Q: A single aspartate, on a strand beside a largely helical patch, is the only acidic residue at this site on MoaB, an archaeal molybdopterin biosynthesis enzyme. The designed partner is a 66-residue minibinder.

Target: MTHKHQKETECKIKIITVSDTRNIEKDKSGDKIQEILNDKKHTIDRTIIKDNKTQIINKISQKYDLIIYCGGTGISKRDVTVEAIKPLLDKEITGFAQYFRSKSFEEVGSRAILTRAIGGVINNTLVFALPGSVNAAKTGAKIIKKELNHLMYHIKQ

Starting binder: NYENGDFTPAELARFAARLERQLGRVNRQMERAIQDGASEAVFDRLVDEFIRLYQQYRTVRRKMAQ

Predicted starting complex, target first:
């Protein structure tokens, strides 16, 4: 019988928005992710970086339990977040991408075929990359929130 | 190429330690390149080197777990 971890775990979270545009006002997608994951037992740090593989890879750190990249997951030449992260995953959580796409189909129909959201593990850190739109970021954050305690239990073993 | 060799646990530990140092050096080079506003060619070279070293490191780690 599998032991299910039911105790809520403190989580050090980094939200990294990937965008070449200057941040003049607010990062609405990053704000939505933070709102959904906000919990007094969690620490949430925020940063914005450019669509650059070097900057994306440089932000991978074992100081965090969870890193969420938001943006750069499309199919354009400038979308490099998946290409930066995927080769570094020790284990890919392929079910995350599949479930995310299923939810996106419900929301936007066949347009969801363009999504390349990904999740996995690098050493002891959960790493996800979400599309940059507010709705996609919200969808991804809800999935991560729902499964976070369970995922944290398994990566800490 | 670490995939095809038979190595002792001590050899694998030494390989892992060397790869960790190399990854640290490339990571510091990436930090400096970002600060200095390096060319795309420099960024591409550093990314390729980091990925290559990490994949070797992952292979060594997997063999150590056997």
């Amino acid at each position: 019988m599998t032991h299910k971890h039911q105790k809520e775990t403190e989580c050090k979270i980094k939200i990294i928005t990937v965008s070449d545009t200057r941040n003049i006002e607010k990062d609405k997608s990053g704000d939505k992710i933070q709102e959904i994951l906000n919990d007094k037992k969690h620490t949430i740090d925020r940063t914005i970086i450019k669509d650059n593989k070097t900057q994306i890879i440089n932000k991978i750190s074992q100081k965090y339990d969870l890193i969420i990249y938001c943006g750069g997951t499309g199919i354009s030449k400038r979308d490099v977040t998946v290409e930066a992260i995927k080769p570094l995953l020790d284990k890919e959580i392929t079910g995350f991408a599949q479930y995310f796409r299923s939810k996106s189909f419900e929301e936007v129909g066949s347009r969801a075929i363009l999504t390349r959201a990904i999740g996995g593990v690098i050493n002891n850190t959960l790493v996800f990359a979400l599309p940059g739109s507010v709705n996609a970021a919200k969808t991804g954050a809800k999935i991560i929130k729902k499964e976070l305690n369970h995922l944290m239990y398994h990566i800490k073993q | 190429n670490y995939e095809n060799g038979d190595f002792t646990p001590a050899e694998l530990a030494r390989f892992a330690a060397r790869l960790e140092r190399q990854l640290g050096r490339v990571n510091r080079q990436m930090e400096r390149a970002i600060q200095d506003g390096a060319s795309e060619a420099v960024f591409d070279r550093l990314v390729d080197e980091f990925i290559r070293l990490y994949q070797q490191y992952r292979t060594v780690r997997r063999k150590m777990a056997q």

How does the binder sit?

A: Its first helix meets the target's Thr54, Gln55, Ile57 and Asn58. Its second runs from the target's Lys53 past Pro87 and Leu88 to that aspartate, Asp90, and to Asn123. All structures and outcomes here are computed predictions, and real binding may differ.

Q: Each step changes the binder, working from the current lead, the best design so far. What does Ile51Val do in the second helix?

A: Predicted binding is reduced. The binder's Ile51 rests on the target's Pro87 and Leu88, and with valine there is no reliable placement. Being one carbon shorter may loosen that hydrophobic contact.

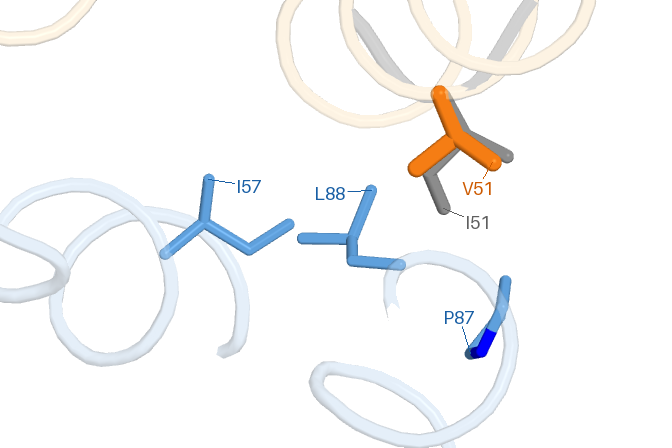
Ile51Val overlaid on the lead's pose near target Ile57, Pro87 and Leu88, with the old side chain gray, the new one orange and target residues blue. Dashes in these pictures mark polar contacts in a single prediction; some don't hold up in repeat predictions, and the text doesn't count them.

Q: What about Asn4Asp/Arg58Val?

A: The pair scores below the start, and its docking is uncertain. The binder's Asn4, in a loop, has no lasting target contact, whereas its Arg58 hydrogen bonds to the backbone of target Pro87 and Leu89 and lies against Asp90. Valine cannot make those bonds, making it the likelier cause.

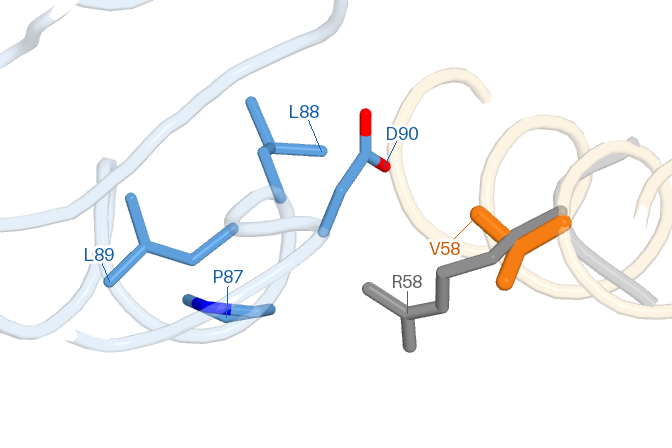
Arg58Val overlaid on the lead's pose, with target Pro87, Leu88, Leu89 and Asp90.

Q: And Arg58Ser alone?

A: Predicted binding is reduced, with no dependable pose. Serine can donate a hydrogen bond, but is probably too short to reach the target's backbone from the second helix.

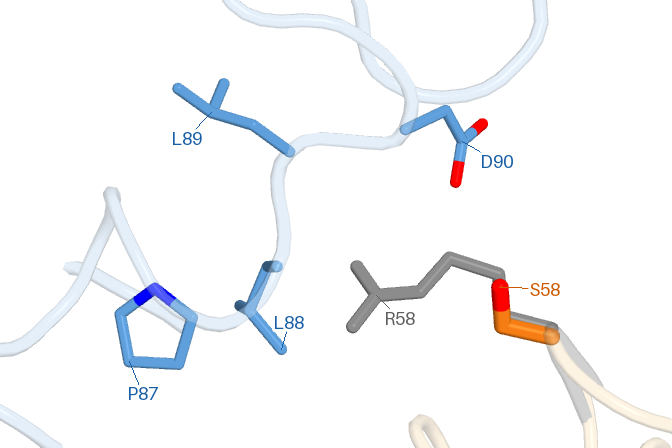
Arg58Ser overlaid on the lead's pose, facing target Pro87 through Asp90.

Q: How does Glu31Ser/Phe43Tyr fare?

A: Predicted binding is greatly improved, and this becomes the current lead. In the first helix, Glu31 only grazes the target's Asn58, while serine hydrogen bonds to it. In the second, tyrosine keeps phenylalanine's packing on target Thr54 and adds a hydrogen bond involving backbone. The binder's Tyr54 also settles against target Asp90. Either replacement, or both, could account for the gain.

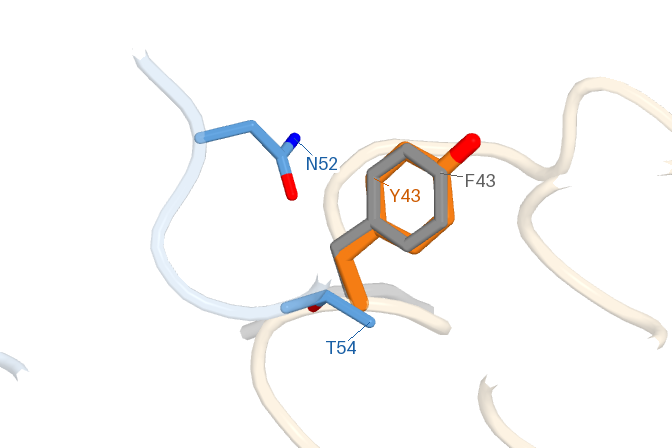
Phe43Tyr beside target Asn52 and Thr54.

Q: What happens with Ile34Leu?

A: It scores far below the current lead. From the first helix, Ile34 fits against the target's Thr54, Gln55 and Asn58; with leucine, the binder's position becomes uncertain. The two are equal in size, so where the chain branches seems to matter.

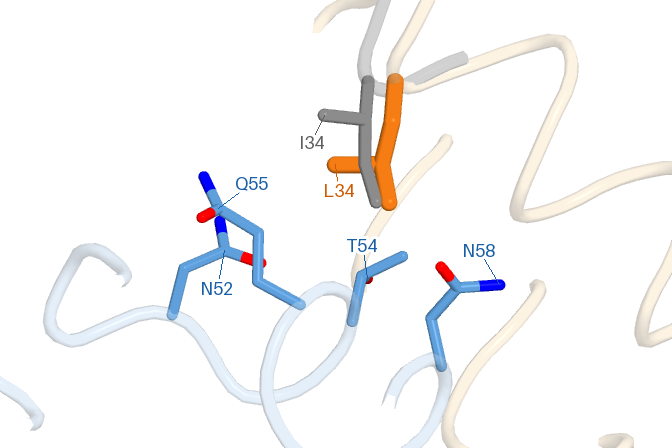
Ile34Leu among target Asn52, Thr54, Gln55 and Asn58.

Q: And Tyr57Gln, in the second helix?

A: Predicted binding is sharply reduced. The binder's Tyr57 only brushes target Asn123, and glutamine makes no consistent contact. Nearby, the binder's Tyr54 loses its packing on target Asp90 and gains a hydrogen bond to the backbone of Leu88. The ring may support that neighbor, but these contacts hardly explain so large a drop.

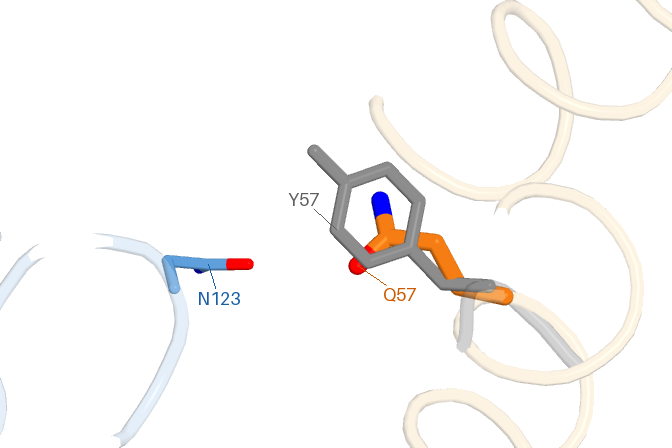
Tyr57Gln near target Asn123.

Q: What does Phe50Tyr do?

A: It scores above the current lead and is carried forward. Both rings reach from the second helix onto the target's hydrophobic Ile57 and Leu88. The added hydroxyl has no evident partner, so the contacts leave the gain unexplained.

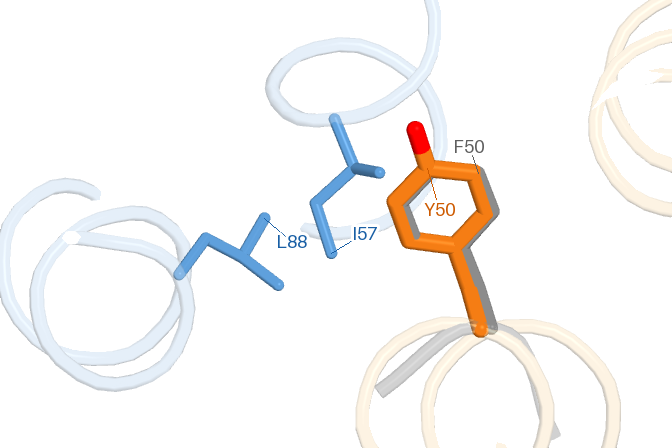
Phe50Tyr against target Ile57 and Leu88.

Q: What of Tyr43Phe/Tyr54Leu?

A: Predicted binding is greatly reduced, and no convincing complex emerges. In the current lead, the binder's Tyr54 lies on target Leu88, Asp90 and Ile122 and hydrogen bonds to Asp90 and the backbone of Asn123. Leucine has neither the ring nor the hydroxyl for that job. Reverting position 43 may also cost the hydrogen bond to target Thr54, so the blame cannot be divided.

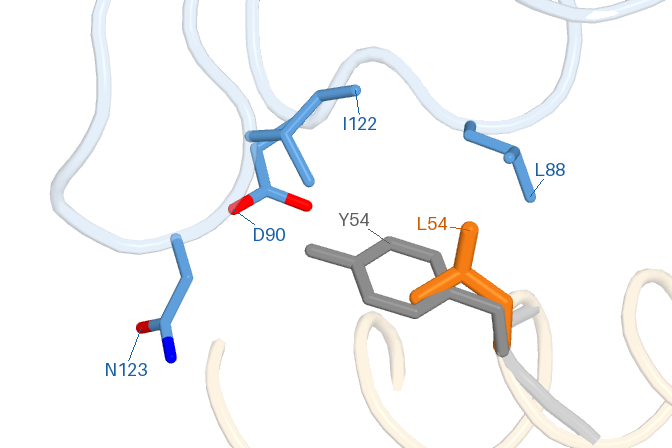
Tyr54Leu overlaid on the lead's pose, with target Leu88, Asp90, Ile122 and Asn123.

Q: How about Ile51Val/Arg58Lys?

A: Predicted binding is essentially unchanged, so the current lead stays. Lysine, long and positive like arginine, keeps the backbone bonds to target Pro87 and Leu89 and the packing on Asp90. Valine only skims target Ile57, Pro87 and Leu88, where isoleucine fits snugly. The binder's Gln55 gains a bond to the backbone of target Pro87, while its Arg62 loses one to that of Asp90. Valine's cost evidently depends on the surrounding sequence.

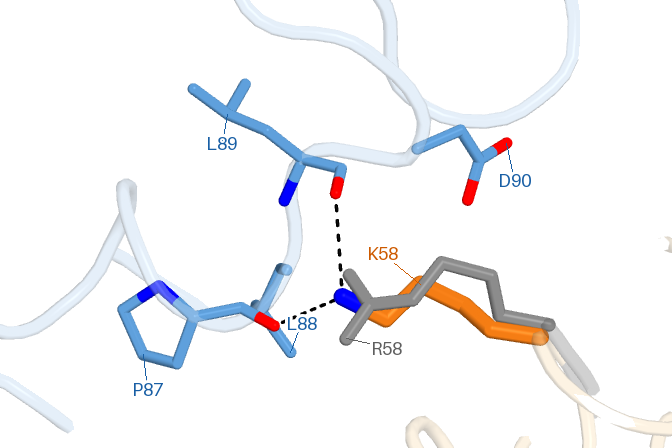
Arg58Lys facing target Pro87, Leu88, Leu89 and Asp90.

Q: And the binder's Gln55Ala?

A: It scores about level with the current lead and is not kept. This second-helix glutamine scarcely meets target Pro87, so alanine gives up little. The binder's Arg58 trades packing on target Asp90 for a salt bridge, and its Ile51 slips off target Ile57.

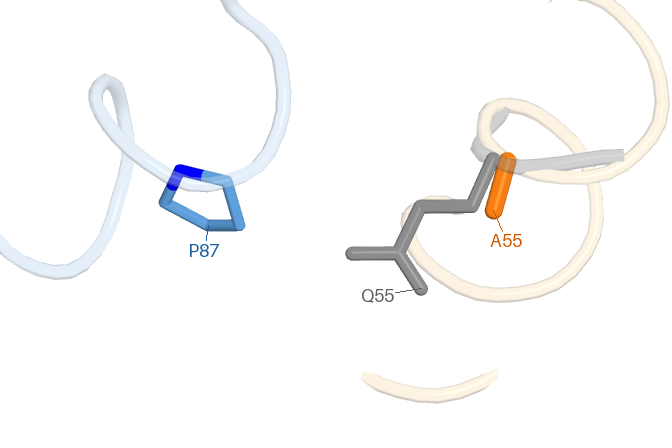
Gln55Ala near target Pro87.

Q: What does Arg58Leu give?

A: A large reduction in predicted binding, with no trustworthy pose. Leucine has bulk but no donor for the backbone carbonyls of target Pro87 and Leu89, and no charge to complement Asp90.

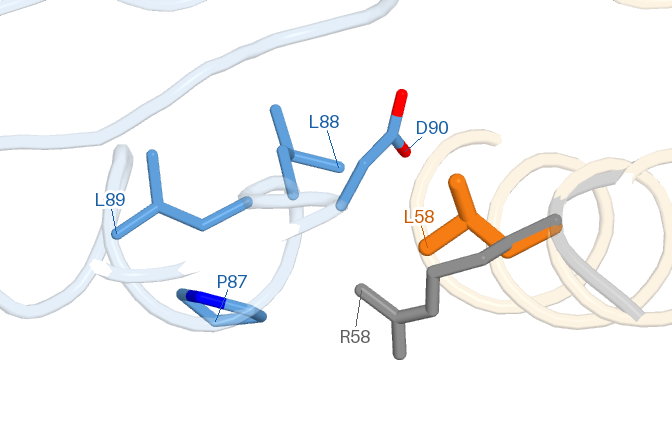
Arg58Leu overlaid on the lead's pose, alongside target Pro87 through Asp90.

Q: What about Asn27Leu, in the first helix?

A: It scores far below the current lead, and the docking becomes unreliable. The binder's Asn27 hydrogen bonds to target Asn58 through both side chain and backbone. Leucine is similar in shape but nonpolar, which suggests that the amide is what counts.

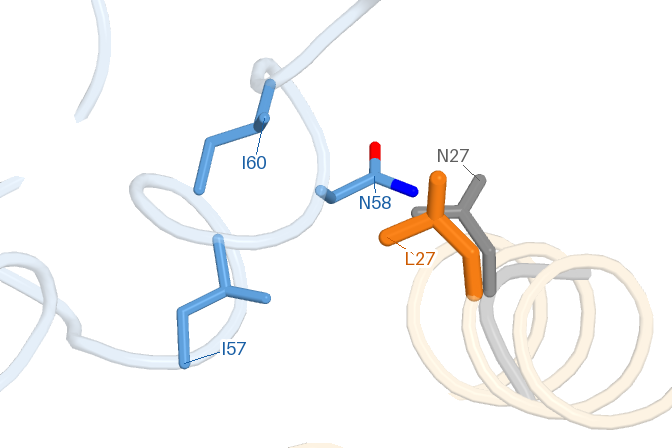
Asn27Leu overlaid on the lead's pose, with target Ile57, Asn58 and Ile60.

Q: And Met30Ile, one turn along?

A: Predicted binding is heavily reduced, with no clear placement. The binder's flexible Met30 lies across target Thr54, Ile57 and Asn58. Isoleucine, shorter and branched near the backbone, probably cannot follow that surface.

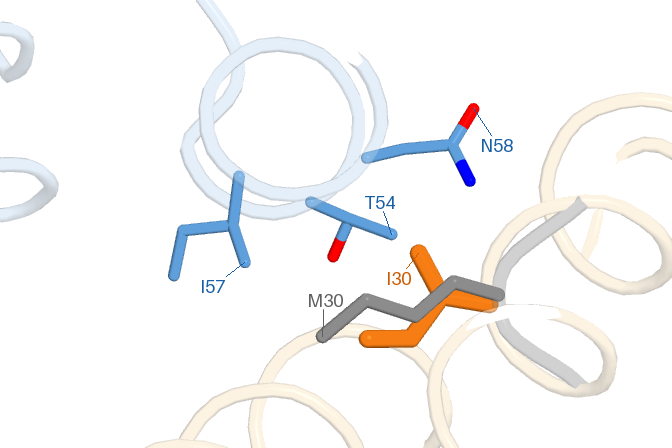
Met30Ile overlaid on the lead's pose, by target Thr54, Ile57 and Asn58.

Q: How does Gln55Asn/Arg58Gln do?

A: This pair scores far below the current lead and lacks a credible pose. The binder's Gln55 makes only glancing contact with target Pro87 and tolerates alanine, so suspicion falls on position 58. Glutamine can donate hydrogen bonds, but lacks arginine's reach and charge.

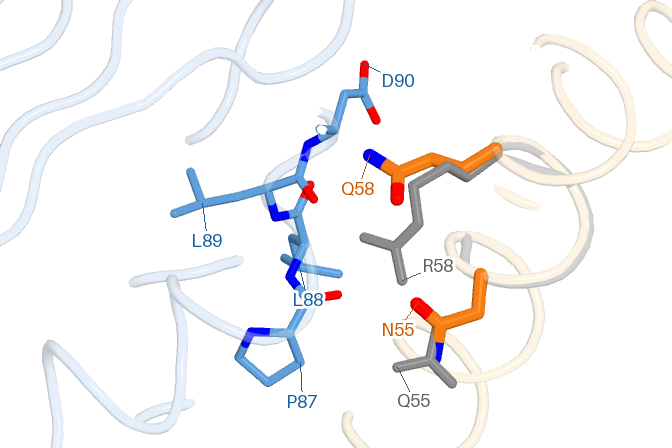
Gln55Asn/Arg58Gln overlaid on the lead's pose, facing target Pro87 through Asp90.

Q: What comes of Tyr43Gln/Asp44Gln?

A: Predicted binding is improved, making this the current lead. Like tyrosine, the binder's Gln43 packs on and hydrogen bonds to target Thr54, but its amide also bonds to Asn52 in the adjoining loop. Gln44 lightly touches target Lys53, where aspartate has no regular contact, and the binder's Gln55 gains a bond to the backbone of target Pro87. The richer polar network plausibly helps, though neither replacement is tested alone.

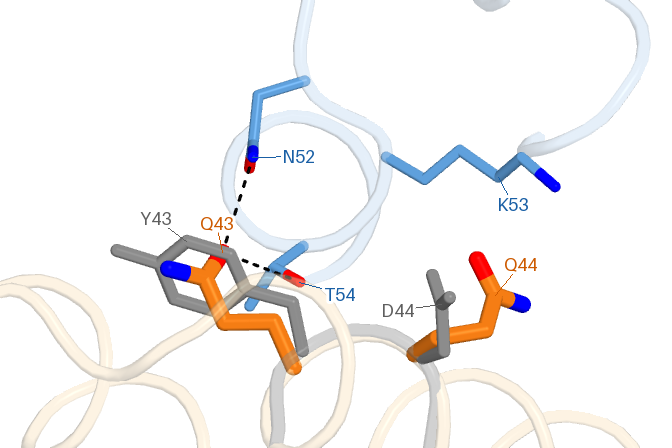
Tyr43Gln/Asp44Gln beside target Asn52, Lys53 and Thr54.

Q: And Tyr50Phe/Arg58Leu?

A: Predicted binding is greatly reduced. Phenylalanine still covers target Ile57 and Leu88, and leucine still lies on Asp90, but the backbone bonds to Pro87 and Leu89 vanish. The binder's Tyr54 also loses its hold on target Asp90, and its Ile51 leaves Leu88. Both replacements go against earlier single-change results, so both may contribute.

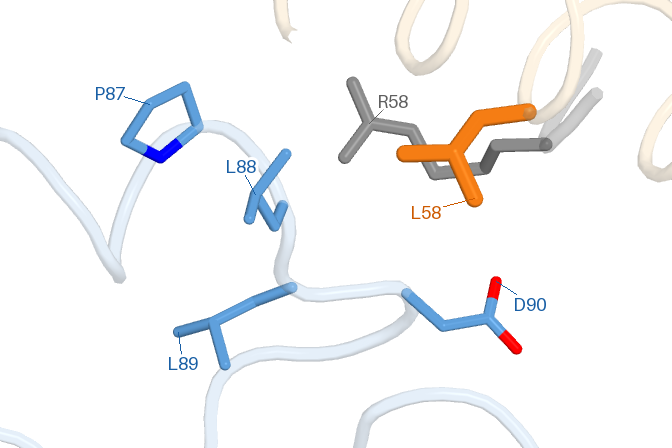
Arg58Leu next to target Pro87, Leu88, Leu89 and Asp90.

Q: What does Gln44Pro/Tyr54Phe do?

A: It scores far below the current lead. Phenylalanine stays on target Leu88 and Ile122 but loses Asp90 and, lacking a hydroxyl, the bond to Asn123. Proline gives up the faint contact with target Lys53 and may distort the second helix. The binder's Gln43 also loses its bond to target Thr54, and Asn27 its backbone bond to target Asn58. Either replacement could be responsible.

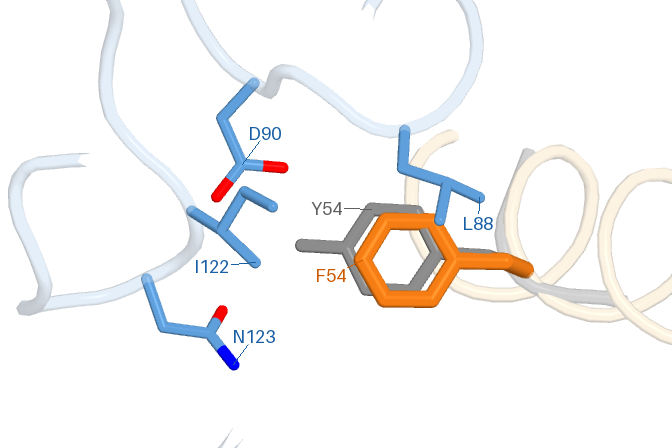
Tyr54Phe among target Leu88, Asp90, Ile122 and Asn123.

Q: And Arg61Gln?

A: Predicted binding is reduced. Late in the second helix, the binder's Arg61 forms a salt bridge with target Asp90, whereas neutral glutamine merely brushes Asn123. Losing the charge pair is the likely cost.

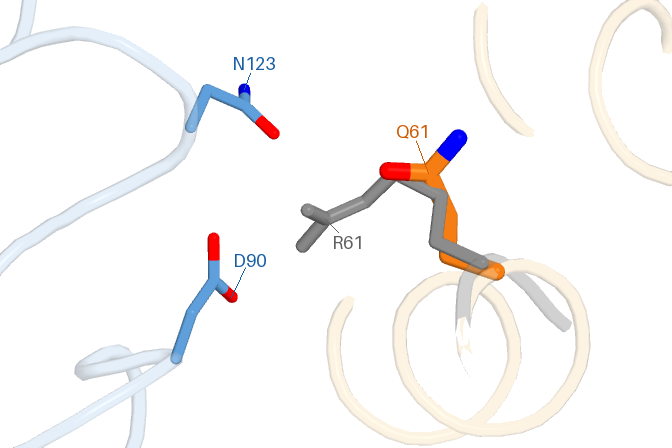
Arg61Gln near target Asp90 and Asn123.

Q: Which design is best overall?

A: The one carrying Glu31Ser/Phe43Gln/Asp44Gln/Phe50Tyr. Its predicted binding is greatly improved over the start, and its interface is modelled with confidence.

Final binder: NYENGDFTPAELARFAARLERQLGRVNRQMSRAIQDGASEAVQQRLVDEYIRLYQQYRTVRRKMAQ

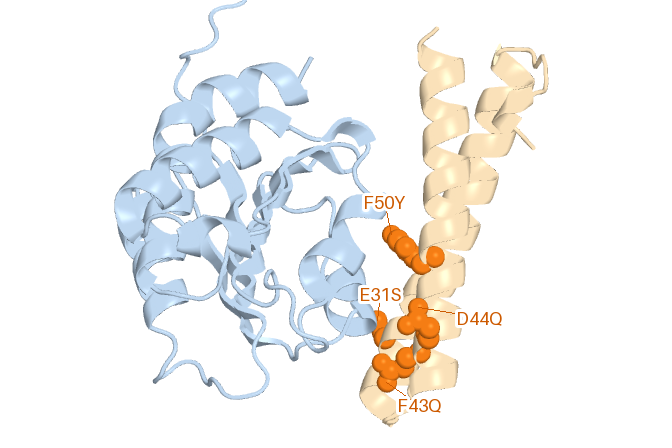
The final complex, with the target pale blue, the binder pale orange and side chains that differ from the start as orange spheres.

Q: So what does this target want from a binder?

A: Around the target's Asp90, the predictions favor long, positive side chains: arginine at binder position 61 for the salt bridge, and arginine or possibly lysine at 58 to reach the backbone of Pro87 and Leu89. They also favor tyrosine at 54, offering both packing and hydrogen bonds, and keeping it at 57, for less clear reasons.

Over the target's Thr54, Ile57, Pro87 and Leu88, they favor closely fitted packing from the binder's Met30, Ile34, Val47, Tyr50 and Ile51, although Val47 is never varied. At the polar edge, the binder's Asn27 and Ser31 suit target Asn58, and its Gln43 suits target Asn52 and Thr54. Binder position 55 appears more forgiving.

The predictions argue against short or neutral residues at binder position 58, losing the charge at 61, and a nonpolar residue at 27. Designs without the hydroxyl at 54 also fare poorly, though always alongside another replacement. Even swapping one hydrophobic residue for a similar one is costly at 30 and 34, where shape seems to matter as much as chemistry.